A strand valine, gripped through both backbone and side chain, marks this binding site on the putative mitochondrial ribosomal protein S6-2 from Eimeriorina. The binder is a nanobody of 125 residues, numbered sequentially rather than by an antibody scheme. All structures and binding changes are computed predictions, not measurements.

Target sequence: MVFYETFVLFSKRVQRADIRQLLKQQEALITKHHGSMLAVRDLGWRKTAFRVIKPRQGIFWFGRLFYFSFGANPAAITEMSQSLQSTNGVLRHATVRMKKRHNLMTYNHYIHARD

Starting nanobody: QVQLVESGGGLVQAGGSLRLSCAASGRTSSLKTMGWFRQAPGKEREFVAAIRLRDGQTYYADSVKGRFTISRDNAKNTVYLQMNSLKPEDTAVYYCAAAGYLVFTFDTDILYAYWGQGTQVTVSS

This is the structural model for those sequences.
């Protein structure tokens, strides 16, 4: 089992029910791959720098940023990413592998970008 | 796979007290976060209180802090909301909510996976 964090940036136009449904779908994929969702957080409205990994293309996006951490088999990542990419209203998403599970309790390492 | 049943609602005079209960059944050993939300007619659902089941850490909306107390009985898989010094503006349907994961932003209702049917609390002046 490997531990991951996923960040999802939603459009302004996404309804609350759609966000909840997406989280349920992601949790179902995690469970399919013998894993567990560990923690979730609504990071609020953000001008996110997801593109910092590509600094020469640092286009800024606005949206409602959500976070969840989970453990699963690595095969889950491809399926989860494909599901996020196909979901209307998801502007951006990123998944990062975590080294230690105890980092789930200290979310201060998340970027809080304000516009 | 988890069912939540609220009880303890009713009619009470302003300044009075009421204790709500939320009994969880099913795969309750997986639950990590439980909380209470309320919705008055014509208003959006609002956060009241939450508790982390492992360590008992609690969180409250500012509007209820000092008056309401959330607590748990892990042996009975039950969470309580003790409501003191009730005001007419506390009148609402109170919903129990739960998740099998930690919900760090406790006031964000869309992060809770399981919900009860609600119990009516009416505070008369």
């Amino acid at each position: 089992m490997v531990f991951y964090e996923t960040f999802v940036l939603f459009s302004k136009r996404v309804q609350r029910a759609d966000i909840r449904q997406l989280l349920k779908q992601q949790e179902a994929l995690i469970t399919k791959h013998h894993g567990s969702m560990l923690a979730v957080r609504d990071l609020g409205w953000r001008k996110t720098a997801f593109r910092v990994i590509k600094p020469r293309q640092g286009i800024f996006w606005f949206g409602r940023l959500f976070y969840f951490s989970f453990g699963a088999n690595p095969a889950a990542i491809t399926e989860m990413s494909q599901s996020l990419q196909s979901t209307n209203g998801v502007l951006r998403h990123a998944t990062v592998r975590m080294k230690k599970r105890h980092n789930l309790m200290t979310y201060n390492h998340y970027i809080h970008a304000r516009d | 796979q988890v069912q939540l049943v609220e009880s303890g609602g009713g009619l009470v005079q302003a300044g009075g007290s009421l204790r709500l209960s939320c009994a969880a059944s099913g795969r309750t050993s997986s639950l990590k976060t439980m909380g209470w939300f309320r919705q008055a007619p014509g208003k959006e659902r609002e956060f009241v209180a939450a508790i982390r089941l492992r360590d008992g850490q609690t969180y409250y909306a500012d509007s209820v802090k000092g008056r309401f107390t959330i607590s748990r009985d892990n042996a009975k898989n039950t969470v309580y909301l003790q409501m003191n010094s009730l005001k007419p503006e506390d009148t609402a349907v109170y919903y129990c909510a739960a998740a099998g994961y930690l919900v760090f932003t406790f006031d964000t209702d869309i992060l809770y996976a399981y919900w009860g049917q609600g119990t009516q609390v009416t505070v008369s002046s």

That valine is target V40. In the nanobody's CDR3, L102 pairs backbones with target L38 and V40, and F104 with V40. Further along the loop, D109 forms a salt bridge with target R16, while I110 rests against target R16, I19 and F66. Each mutant is built from and compared with the incumbent, the best design so far. All swaps are in the binder.

## Mutant 1

Consider L102Y with L111N, which is predicted to weaken binding greatly. No reliable pose emerges. Binder L102 lies against target A39, and L111 against target V40, R41 and F66, so added bulk at the first or polarity at the second may disturb the fit.

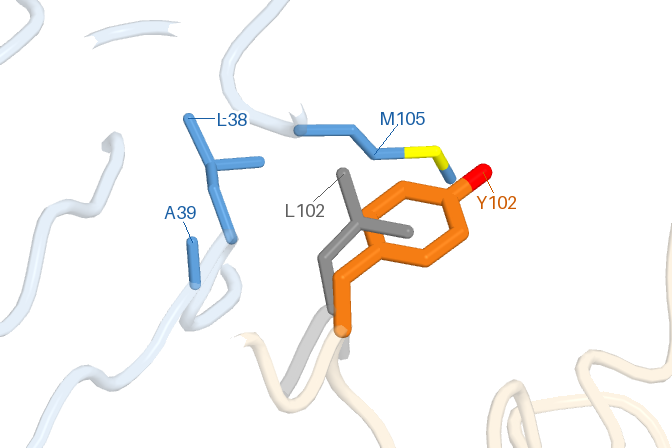
L102Y near target L38, A39 and M105, with the old side chain gray, the new one orange and target residues blue. Throughout, dashed lines are the polar contacts of just the one model drawn; a bond that most other predictions lack is treated as absent in the text.

## Mutant 2

Relative to the incumbent, G100P with Y112D and A113I is expected to bind far worse. The model cannot place it confidently. The original residues at most graze the target, so lost contacts explain little, although proline could constrain the loop.

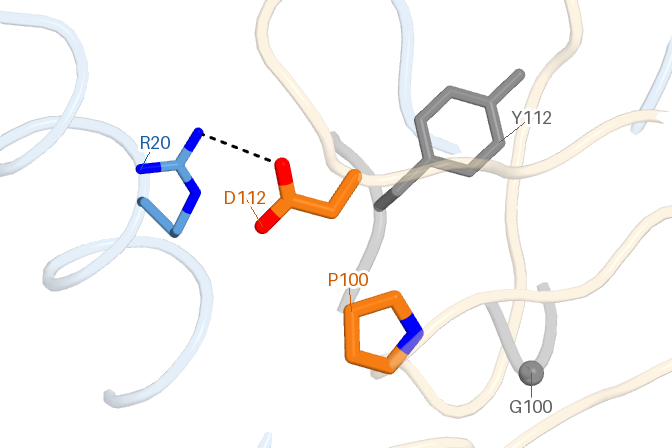
Y112D and G100P with target R20.

## Mutant 3

After R52Y, G100N and A113L, the binder is predicted to hold on more tightly. Binder N100 packs and hydrogen-bonds with target E27, where glycine only brushed M37. L113 rests on target K24 and makes a backbone hydrogen bond to it, whereas alanine had no stable contact. Position 52 remains off the interface.

Elsewhere, binder K32 gains a hydrogen bond to target S36, while Y101 and V103 lose packing with target E27 and V40, respectively. A better grip on the helix plausibly explains the gain, though no swap is isolated. This mutant becomes the incumbent.

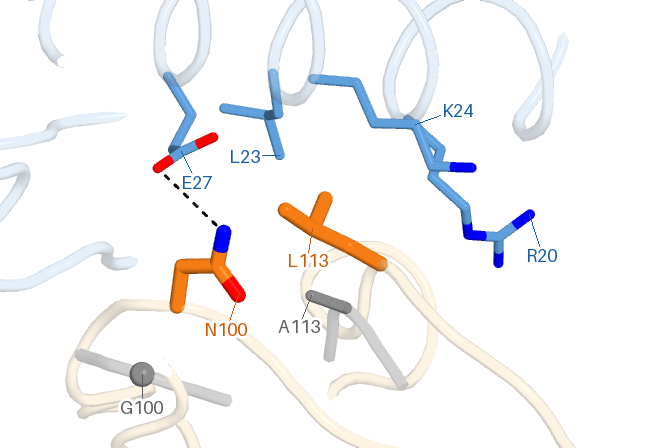
A113L and G100N beside target R20, L23, K24 and E27.

## Mutant 4

Next come R27K, L102R and D109T, which hurt predicted binding severely. Binder R102 keeps leucine's strand pairing and contact with target A39, and position 27 stays clear of the target. T109 trades the salt bridge with target R16 for a backbone hydrogen bond to R20, and binder F104 slips off A39. Removing an acid and adding a base may suit this arginine-rich surface poorly.

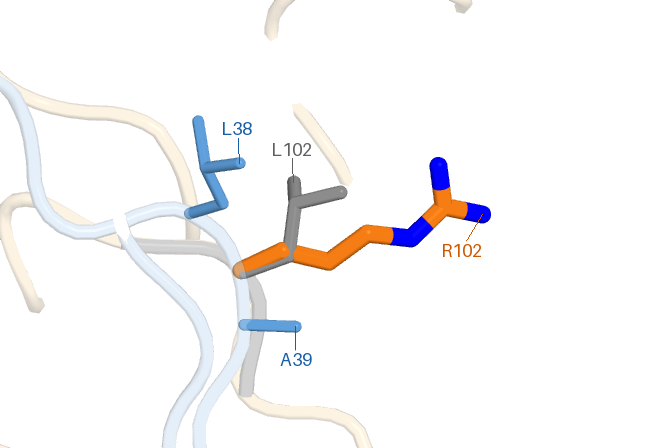
L102R beside target L38 and A39.

## Mutant 5

Following K32R and V103A, modelled binding is enhanced. Binder R32 gives up lysine's hydrogen bonds to target S36 and M37, while A103, like valine, only skims V40. Binder Y101 gains packing with target L38, and I110 with R20, but L111 leaves R41. The contacts offer no clear explanation. Both swaps are carried forward.

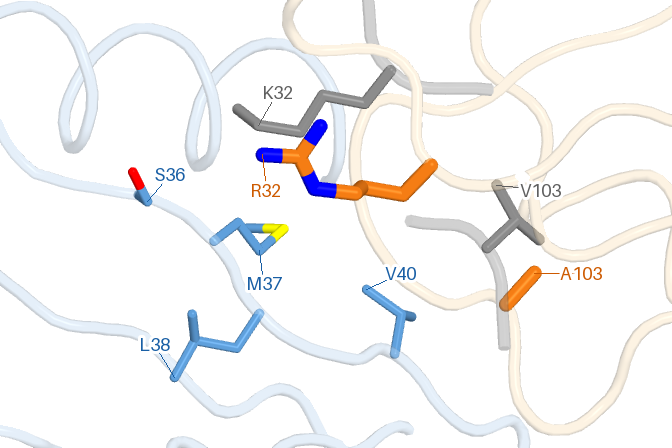
K32R and V103A with target S36, M37, L38 and V40.

## Mutant 6

Consider F104M with I110V, which leaves predicted binding about the same. Binder M104 preserves the backbone bond to target V40 and packing with A39 and R41, exchanging target N108 for side-chain contact with target V40 and I111. Binder V110 still meets target R16, I19 and F66 but no longer reaches R20. These conservative hydrophobic swaps seem tolerated together, and the incumbent stands.

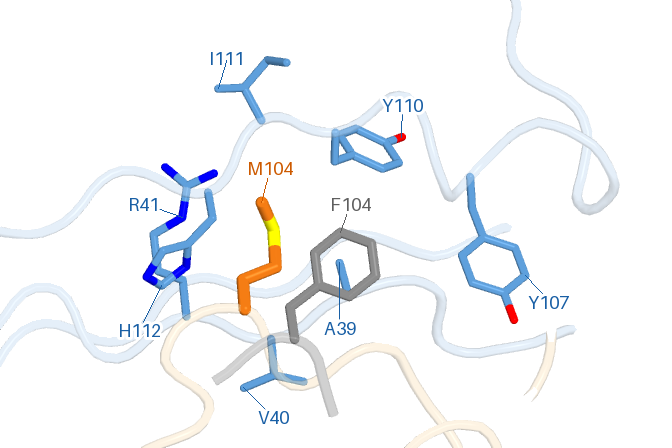
F104M among target A39, V40, R41, Y107 and I111.

## Mutant 7

Against the incumbent, Y101I with T105D and Y112K is expected to bind much worse. Its pose is uncertain. Binder Y101 covers target M37, L38 and V40, which a shorter isoleucine may fail to do. T105 hydrogen-bonds to the backbone of target D42, where aspartate risks repulsion, and lysine replaces a tyrosine whose backbone bonds to the basic target R20.

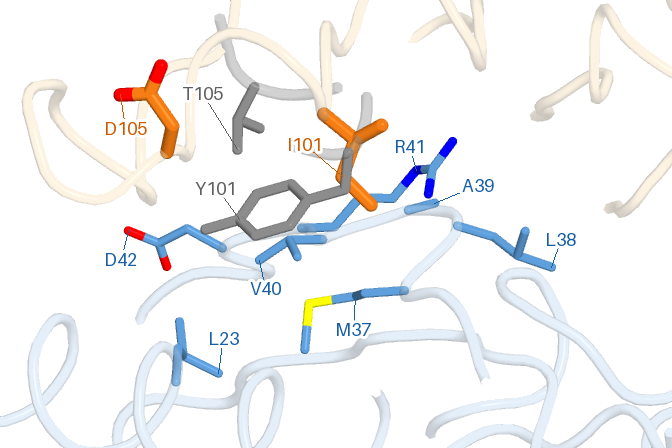
Y101I and T105D along target M37 to D42.

## Mutant 8

After T108I, I110L and L113A, the modelled grip is looser. The pose shifts. Binder I108 still touches target D42. L110 keeps target R16 and I19 and makes a backbone bond to R20, but loses F66, as does binder L111. A113 gives up target K24, and N100 loses packing with E27. New contacts, including binder Y101 with target R20 and E27, apparently do not compensate.

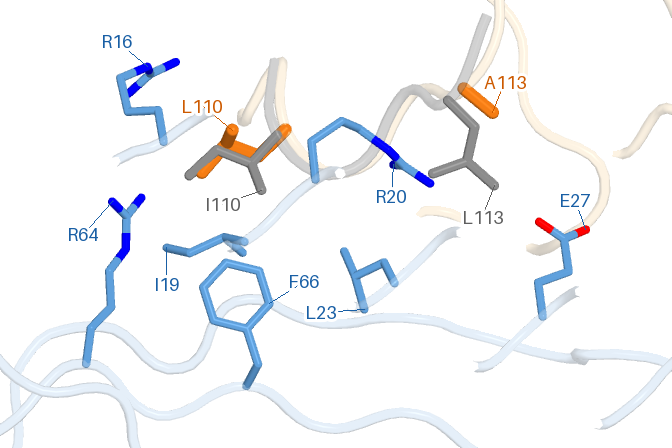
I110L and L113A with target R16, I19, R20, E27 and F66.

## Mutant 9

Next is T108V with I110D, which hurts predicted binding. Binder V108 keeps contact with target D42. D110 forms salt bridges with target R20 and R64 but abandons I19 and F66, and binder Y112 loses its backbone bond to R20. Exposed charge pairs may be a poor exchange for hydrophobic packing.

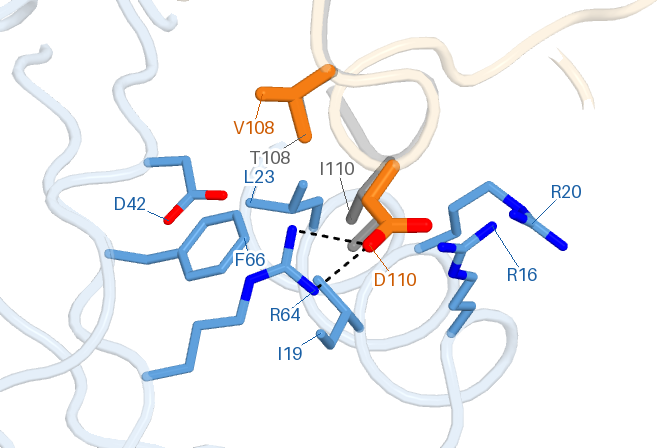
I110D and T108V near target R16, I19, R20, D42, R64 and F66.

## Mutant 10

Following R27V, L102E and T105I, computed binding is sharply reduced. No dependable pose is found. Binder R27 makes no lasting contact, so the likelier causes are a charge beside the nonpolar target A39 or the loss of a polar side chain at target D42.

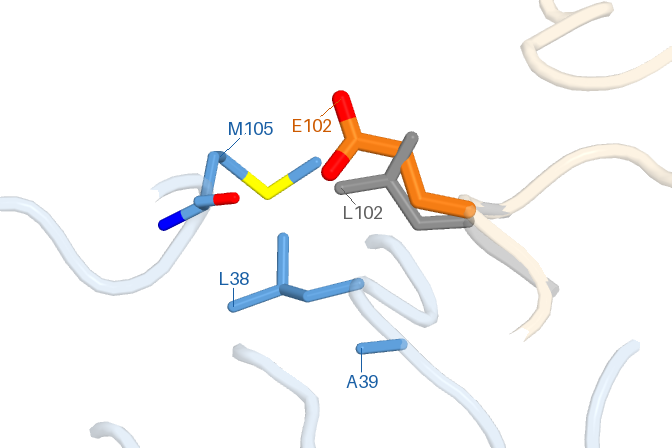
L102E laid onto the earlier pose, near target L38, A39 and M105.

## Mutant 11

Consider R54P, Y101A and Y112P, which are expected to weaken binding greatly. The complex is not confidently modelled. Binder R54 only grazes target M105, but alanine removes the ring covering target M37, L38 and V40, and proline may distort the backbone that bonds to target R20.

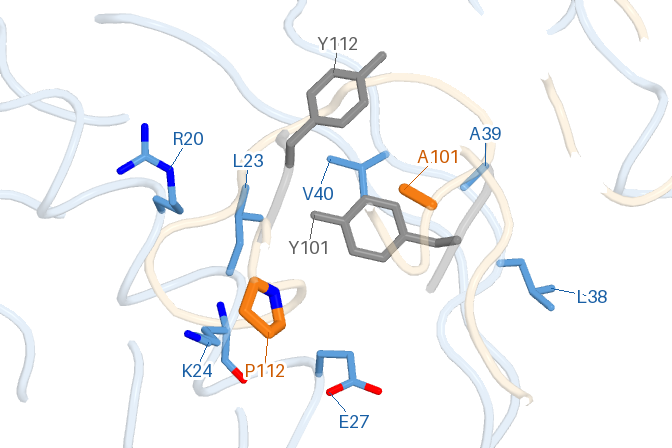
Y101A and Y112P laid onto the earlier pose, with target R20, E27, L38 and V40.

## Mutant 12

Relative to the incumbent, Y101S with L102K and F104H is predicted to bind far worse. It has no convincing pose. All three swaps make the segment along target M37 to R41 more polar. Backbone pairing remains chemically possible, suggesting that side-chain packing also matters.

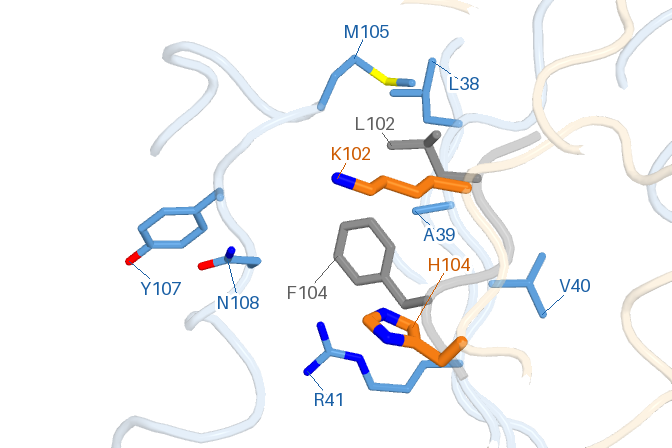
F104H and L102K laid onto the earlier pose, along target L38 to R41.

## Mutant 13

After A103T, L111K and L113D, the predicted hold is far looser. The binder's placement is unresolved. Its A103 has little contact to lose, but L111 covers target V40 and F66, where a charge would be costly to bury. Aspartate might complement target K24, yet it removes leucine's packing there.

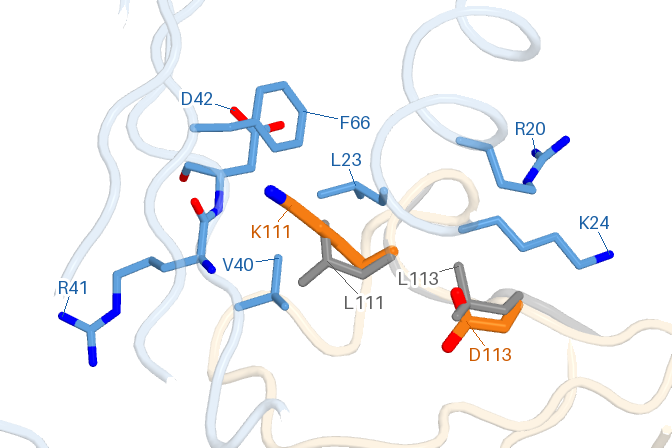
L111K and L113D laid onto the earlier pose, with target K24, V40 and F66.

## Mutant 14

Next come Y101E, T105R and Y114D, which hurt modelled binding badly. The pose cannot be trusted. Binder Y114 has no stable target contact. Glutamate puts a charge at the nonpolar patch of target M37, L38 and V40, while arginine, though complementary to target D42, may be too long to replace threonine.

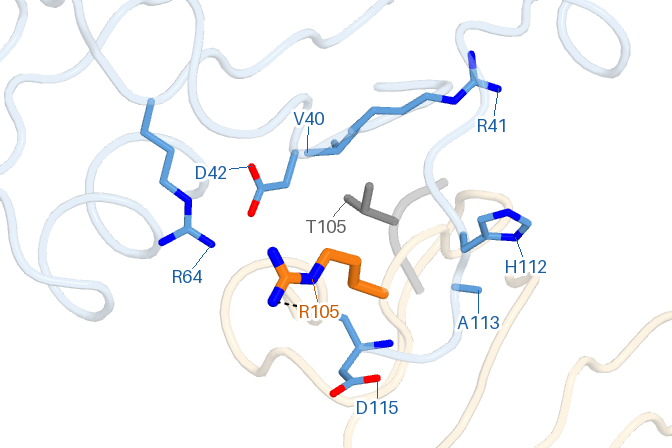
T105R near target R41, D42 and R64.

## Mutant 15

Following D109L, L113Y and Y114H, predicted binding is greatly reduced. The nanobody adopts a different pose. Its L109 cannot form the salt bridge with target R16 and merely brushes target Y110. Binder Y113 leaves K24 for target E5, K99 and R101, while position 114 stays uninvolved. Losing the salt bridge may help dislodge the loop.

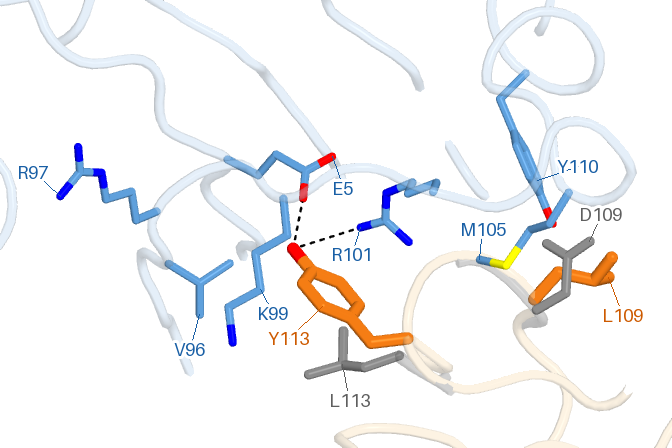
L113Y and D109L, with the old binder laid onto the new pose, near target E5, K99, R101 and Y110.

## Mutant 16

Consider Y101K, T105D and T108A, which are predicted to weaken binding severely. No credible pose results. Lysine replaces the aromatic cover over target M37, L38 and V40. Beside the acidic target D42, the binder gains a like charge at 105 and loses a hydroxyl at 108, and any of these could contribute.

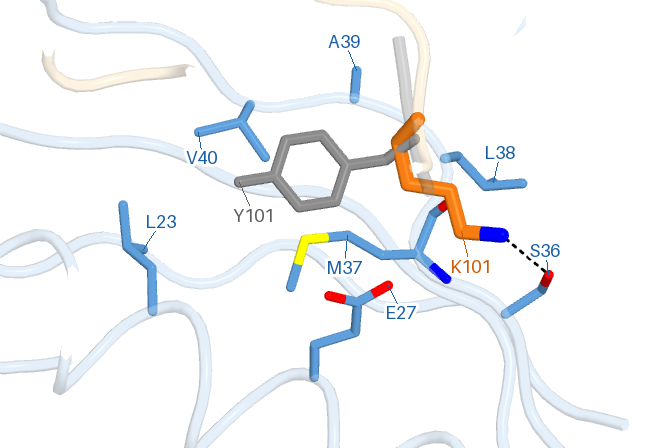
Y101K near target L23, E27, M37, L38 and V40.

## Mutant 17

Relative to the incumbent, Q57R with T105N and T108N is expected to bind better. Binder N105 preserves threonine's packing and its hydrogen bond to the backbone of target D42. N108 hydrogen-bonds to target R16 and D42, where threonine only rested on D42; an amide can both accept from arginine and donate to aspartate. This plausibly outweighs the packing lost by binder F104 at target A39 and by L111 at F66, though it is not tested alone. Position 57 stays off the interface. The swaps are kept.

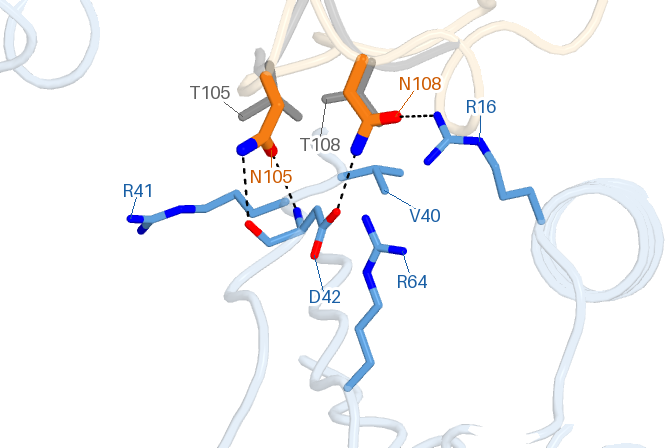
T105N and T108N with target R16, R41, D42 and R64.

## The final design

Mutant 17 is the best overall and is predicted, with a confidently modelled interface, to bind far better than the start. It carries K32R, R52Y, Q57R, G100N, V103A, T105N, T108N and A113L.

Final nanobody: QVQLVESGGGLVQAGGSLRLSCAASGRTSSLRTMGWFRQAPGKEREFVAAIYLRDGRTYYADSVKGRFTISRDNAKNTVYLQMNSLKPEDTAVYYCAAANYLAFNFDNDILYLYWGQGTQVTVSS

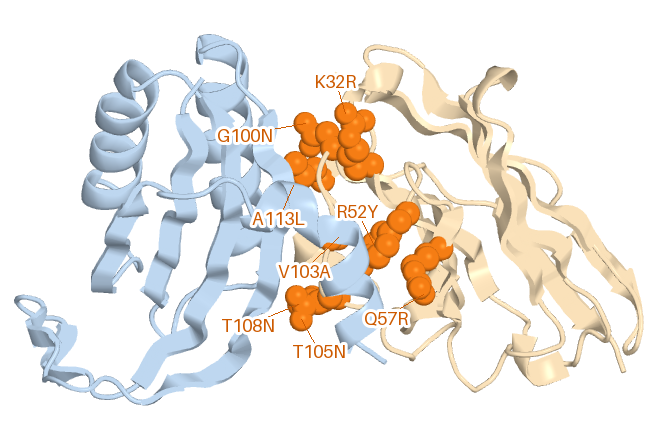
The final complex, with the target pale blue, the binder pale orange and side chains that differ from the start as orange spheres.

## What the target asks of a binder

Because swaps come in groups, individual preferences are inferred. The predictions favor a CDR3 that pairs with target L38 and V40 through the backbones of positions 102 and 104. They favor tyrosine at binder 101, leucine at 102 and 111, phenylalanine or methionine at 104, and isoleucine or valine at 110 against target I19 and F66.

Around this core, they favor asparagine at binder 105 and 108 beside target D42, and aspartate at 109, which finally forms salt bridges with both R16 and R20. Along the target helix, the preferred set is asparagine at 100 for E27, tyrosine at 112 with its backbone bonded to R20, and leucine at 113 on K24 and E27.

The predictions disfavor mutants that replace Y101, put charges in the hydrophobic core or at 105, make 108 nonpolar, remove the acid at 109, or introduce proline into CDR3.